Mutations in a helical minibinder against a Balneolaceae response regulator

A phenylalanine marks the site on this target, a response regulator from Balneolaceae (the sequence may cover only one domain). It sits in a loop rich in proline and lysine, beside a helix bearing isoleucine and methionine. The binder is a 64-residue minibinder with two helices. All structures and binding outcomes here are computed predictions, and none has been measured.

Target: MAKPLILHIEDTMSIYKMVAHKLKKSGYRVDHRKNGKEGLDAIKELLPDLVILDVMLPSMNGFEILRRMREDSKLEKVKVIMLTSKNRTGDLEKGFAFEVDDYLAKPFKPQELLLRINKILKE

Starting binder: SLEERLTDTFMRFQELQGKKKEREREGEEGDAEGKELDREIKRVKKRMSRLLDEYIKEDERENQ

The binder's first helix lies against the target's Ile15, Met18 and Pro107 to Pro110, while its second runs from the target's Ser14 to Lys25. Each round mutates the current lead, initially the starting design.

The takeaway for Met11Leu is that predicted binding holds about steady. Leucine rests against the target's Pro107, Phe108 and Lys109 as methionine does, suggesting that either nonpolar chain suits this loop. Elsewhere, the binder's Asp59 loses its hydrogen bond to the target's His21. The starting design remains the current lead.

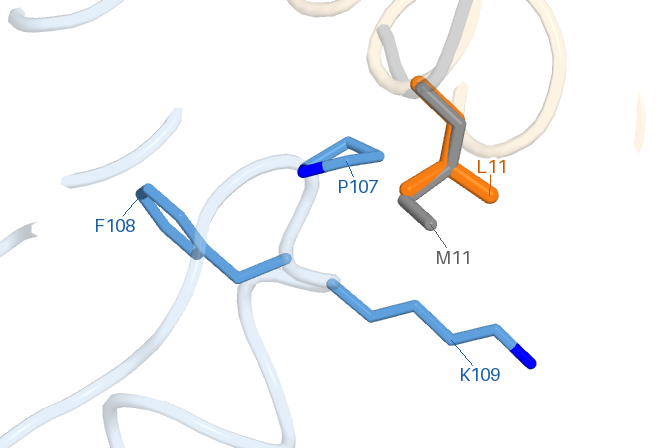
Met11Leu beside the target's Pro107, Phe108 and Lys109, with the old side chain gray, the new one orange and target residues blue. In every panel, a dashed line is a polar contact in that particular model; the description keeps to bonds found in a majority of the models.

If the binder is given Gln17Ile, it is expected to bind better. Glutamine hydrogen-bonds to the target's Thr12, whereas isoleucine only grazes it. The gain may be indirect: the binder's Phe13 now reaches the target's Ser14, and its Lys21 no longer sits near the like-charged target Lys106, although the bond from Asp59 to the target's His21 is lost. This variant becomes the current lead.

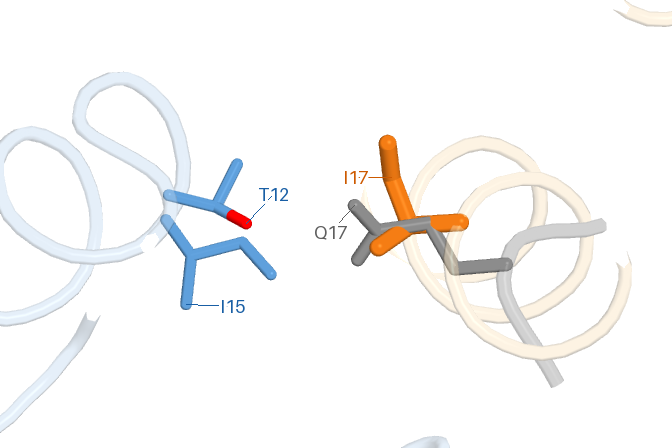
Gln17Ile near the target's Thr12 and Ile15.

With Gln14His, the modelled complex is less stable. Glutamine lies against the target's Pro107 and Phe108 and hydrogen-bonds to the Phe108 backbone. Histidine adds contact with the target's Ile15 and Lys106 but lacks that bond, and the binder's Phe10 and Glu15 lose contacts with the loop. The rigid ring probably cannot place its polar atoms as glutamine does, and Gln14 is kept.

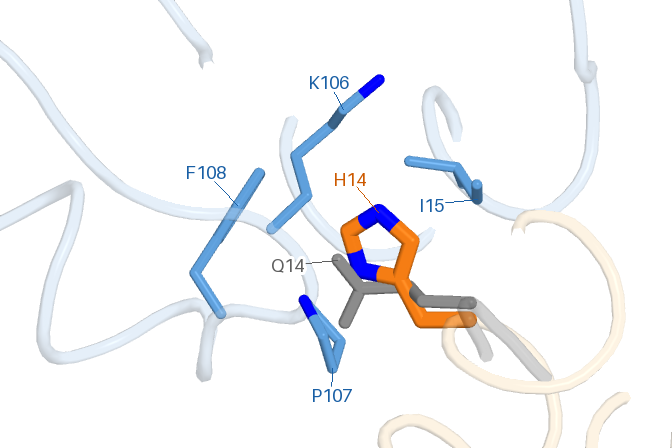
Gln14His among the target's Ile15, Lys106, Pro107 and Phe108.

The Phe10Met/Leu52Met variant is predicted to perform far worse than the current lead. Met10 touches the same target residues as phenylalanine (Ile15, Met18, Phe108 and Pro110), and Met52, on the second helix, extends from the target's Met18 to Lys17 and His21. The binder's Lys21 loses a salt bridge with the target's Asp11. A flexible chain may fill the hydrophobic pocket less well than a flat ring, but the two mutations cannot be separated, and both are dropped.

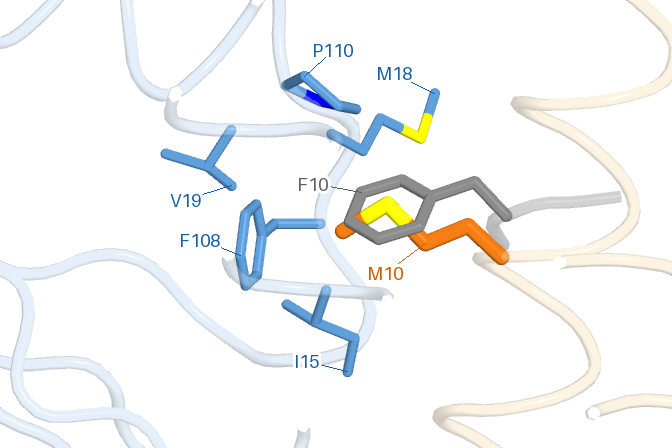
Phe10Met among the target's Ile15, Met18, Val19, Phe108 and Pro110.

The computed effect of Ile17Leu on binding is essentially null. Leucine meets the target's Thr12 more fully, while the binder's Lys21 and Arg25 approach the like-charged target residues Lys106 and Arg88. These effects may cancel, and Ile17 stays.

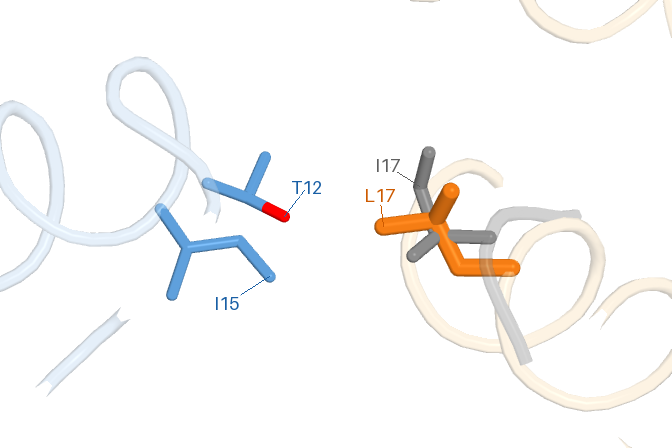
Ile17Leu near the target's Thr12 and Ile15.

For Asn63Asp, the upshot is little change in predicted binding. Asparagine, at the end of the second helix, has no stable contact, while aspartate forms a salt bridge with the target's Lys25, and the binder's Asp59 regains its bond to the target's His21. Exposed charge pairs compete with water and often add little, which may apply here. The current lead is unchanged.

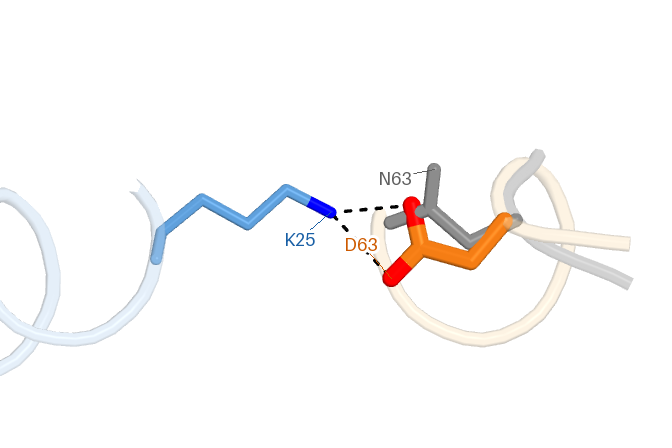
Asn63Asp beside the target's Lys25.

Given Glu3Met/Asn63Met, the binder is predicted to bind worse. Glu3, early in the first helix, forms a salt bridge with the target's Lys22, and neither methionine finds a lasting partner. The lost charge pair is a plausible cause, although the exposed nonpolar chains could also contribute. Neither mutation is retained.

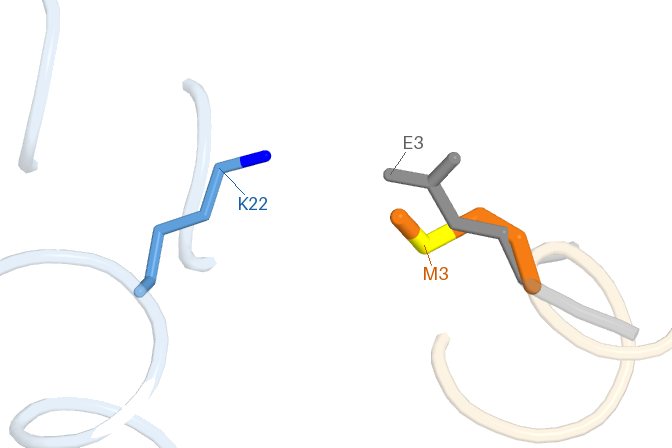
Glu3Met near the target's Lys22.

Assuming the binder acquires Met11Leu/Ser49Met, the complex is predicted to be more stable. Leu11 again preserves the contacts with the target's Pro107, Phe108 and Lys109. On the second helix, Ser49 has no regular partner, but the longer methionine reaches the target's Ser14 and Lys17. Since Met11Leu alone was neutral in the starting design, Met49 is the likelier source of the gain. Both enter the current lead.

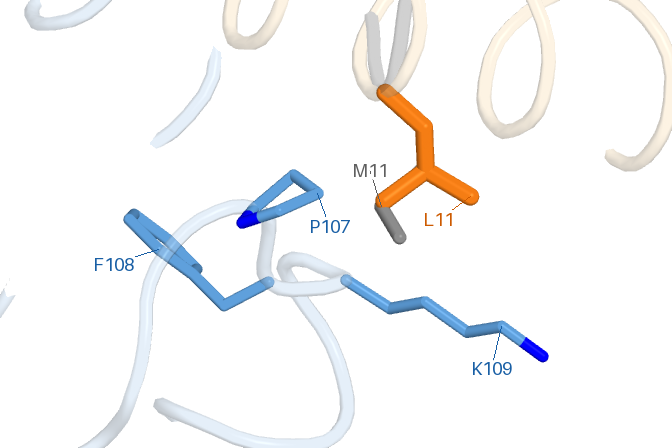
Met11Leu against the target's Pro107, Phe108 and Lys109.

The Glu26Ala variant performs on par with the current lead in the prediction. Neither side chain, late in the first helix, maintains contact with the target, so removing the charge apparently matters little. Glu26 stays.

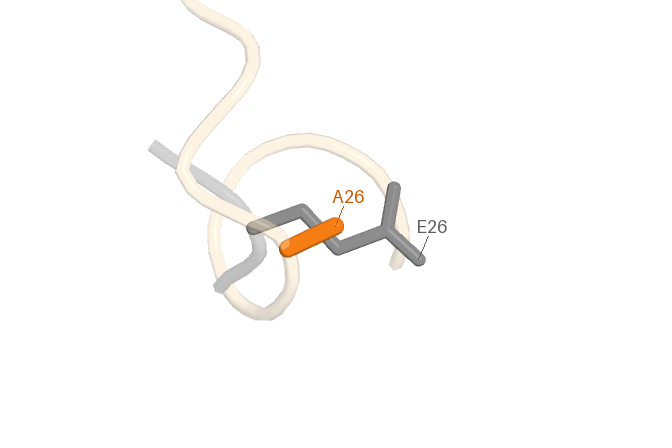
Glu26Ala, with no target residue close enough to be drawn.

The predicted effect of Phe10Tyr/Leu11Tyr is strongly unfavorable. The original pair covers the target's Ile15, Met18 and Pro107 to Pro110, but the double tyrosine variant cannot be placed reliably, so its contacts are unknown. A hydroxyl in the nonpolar pocket or extra bulk against the loop could be responsible. Both mutations are discarded.

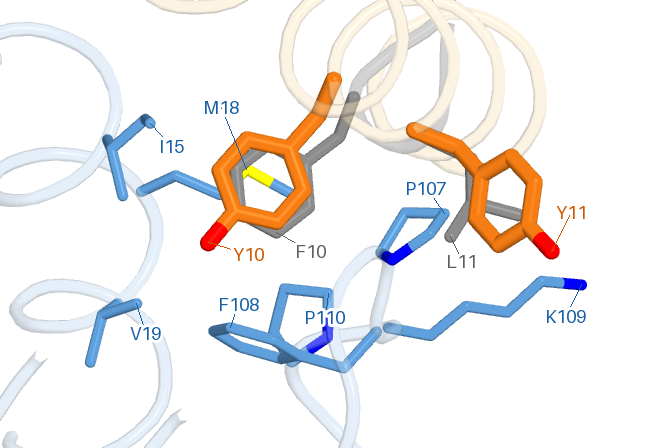
Phe10Tyr/Leu11Tyr with the target's Ile15, Met18, Val19 and Pro107 to Pro110.

The result for Glu15Ile is that computed binding stays about level. Both side chains lean on the target's Pro107, suggesting that this contact does not need a charge. The binder keeps Glu15.

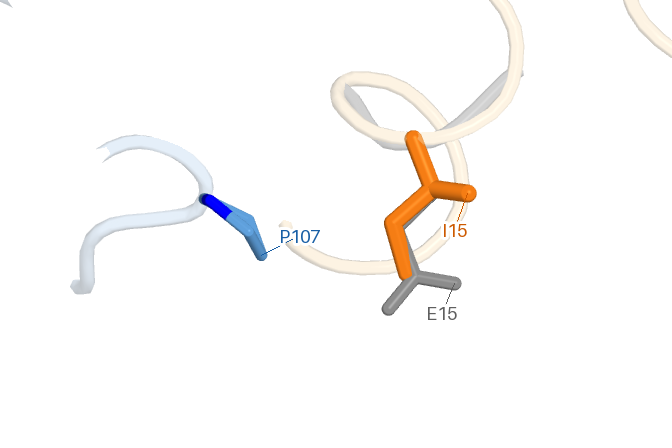
Glu15Ile beside the target's Pro107.

If the binder carries Phe10Trp, it is expected to bind far worse. Tryptophan retains phenylalanine's partners and adds the target's Val19, but the binder's Met48 and Leu52 lose contact with the target's Met18 and His21, respectively. The larger ring may overfill the pocket and shift the second helix. This single mutation shows that position 10 is sensitive in its own right, and Phe10 stays.

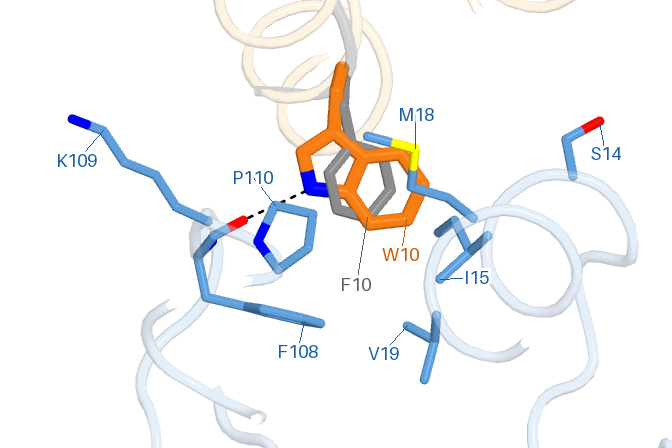
Phe10Trp among the target's Ser14, Ile15, Met18, Val19 and Phe108 to Pro110.

With Lys21Thr/Ile56His, the predicted complex is less stable. Threonine gives up lysine's salt bridge with the target's Asp11 and only brushes the target's Met56. On the second helix, histidine keeps isoleucine's contact with the target's His21 and adds a hydrogen bond, while the binder's Tyr55 gains one to the target's Lys25. The missing salt bridge may outweigh these additions, but neither mutation is tested alone, and neither is kept.

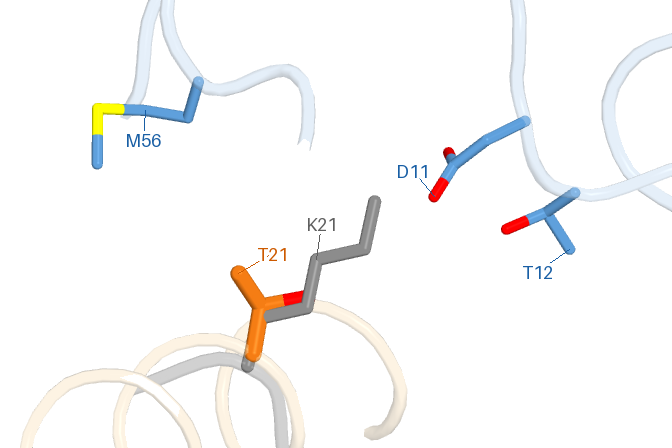
Lys21Thr near the target's Asp11, Thr12 and Met56.

In the modelling, Phe10Gln/Glu15Val fares far worse than the current lead. No dependable binding arrangement emerges to compare with the old contacts of Phe10 in the pocket and Glu15 on the target's Pro107. Because the binder's position 15 tolerates isoleucine, a polar amide in the hydrophobic pocket is the more probable cause. Both mutations are dropped.

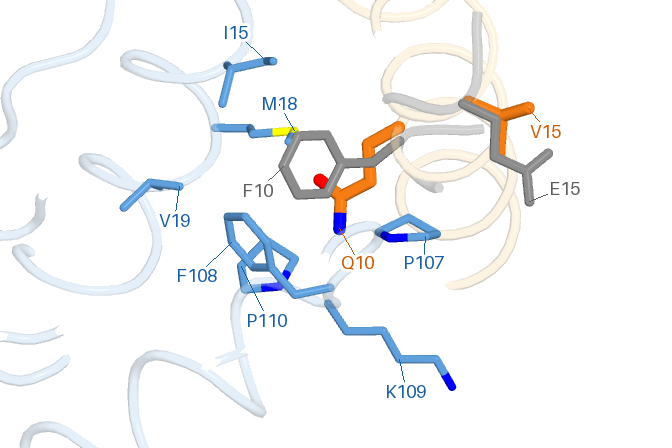
Phe10Gln/Glu15Val with the target's Ile15, Met18, Val19 and Pro107 to Pro110.

The computed effect of Phe13Trp on binding is strongly unfavorable. Tryptophan adds the target's Ser14 to phenylalanine's contacts with Thr12 and Ile15. However, the binder's Lys21 loses its salt bridge to the target's Asp11 and nears Lys106, while Met48 and Leu52 part from the target's Ser14 and His21. The extra bulk seems to disturb the seating of both helices, and Phe13 is retained.

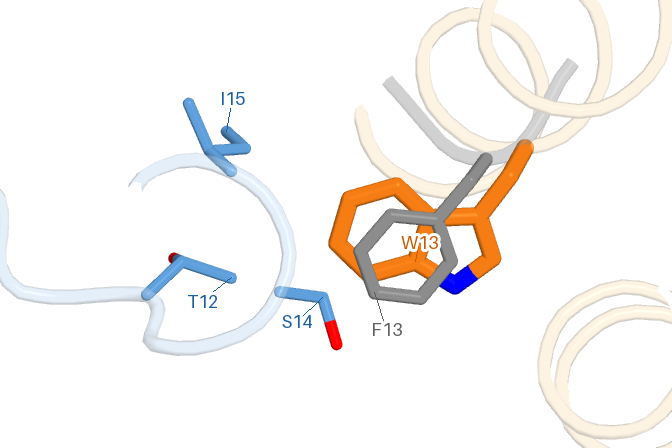
Phe13Trp against the target's Thr12, Ser14 and Ile15.

The takeaway for Lys45Asp is that predicted binding improves. Lysine, on the second helix, scarcely reaches the target's Ser14, whereas aspartate hydrogen-bonds to it. A short carboxylate is a good acceptor for a serine hydroxyl, and its charge may also suit this lysine-rich target helix. The mutation joins the current lead.

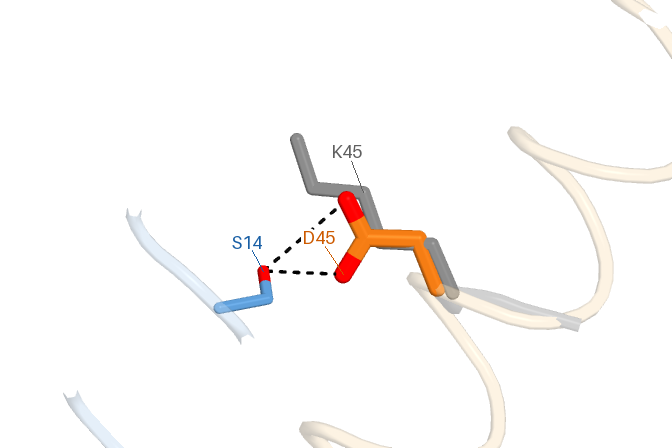
Lys45Asp beside the target's Ser14.

The best design overall carries Met11Leu/Gln17Ile/Lys45Asp/Ser49Met. It is predicted to bind far better than the starting design, with a confidently modelled interface.

Final binder: SLEERLTDTFLRFQELIGKKKEREREGEEGDAEGKELDREIKRVDKRMMRLLDEYIKEDERENQ

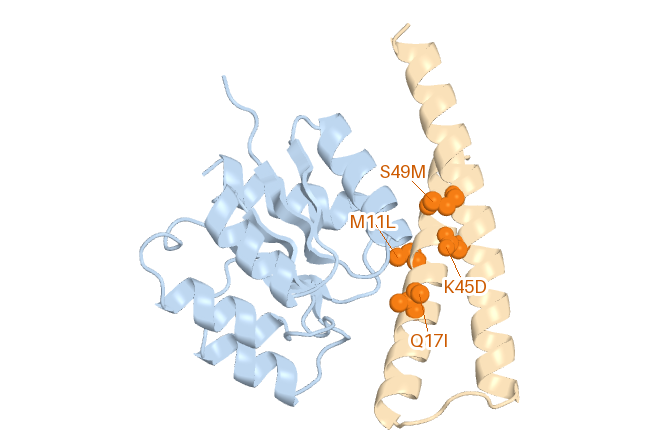
The whole final complex, with the target pale blue, the binder pale orange and side chains that differ from the start as orange spheres.

The predictions favor a closely fitted hydrophobic center on the binder's first helix, with Phe10 among the target's Ile15, Met18, Phe108 and Pro110, and Phe13 over the target's Thr12, Ser14 and Ile15. Leucine or methionine suits binder position 11, Gln14 supplies a hydrogen bond to the target's Phe108 backbone, and isoleucine or leucine is preferred to glutamine at position 17. On the second helix, they favor an acceptor such as Asp45 and probably a long nonpolar chain such as Met49, both near the target's Ser14. The binder's Met48, Leu52, Tyr55 and Ile56 continue the packing toward the target's His21, though none is tested singly.

At the edges, the predictions support keeping Glu3 opposite the target's Lys22 and Lys21 opposite the target's Asp11, on the evidence of paired mutations. Binder positions 15, 26 and 63 tolerate the single changes tried. The changes to avoid are tryptophan at 10 or 13, histidine at 14, and probably any flexible or polar replacement for Phe10. Added contacts bring no predicted benefit in these rounds when they displace those that already seat the two helices.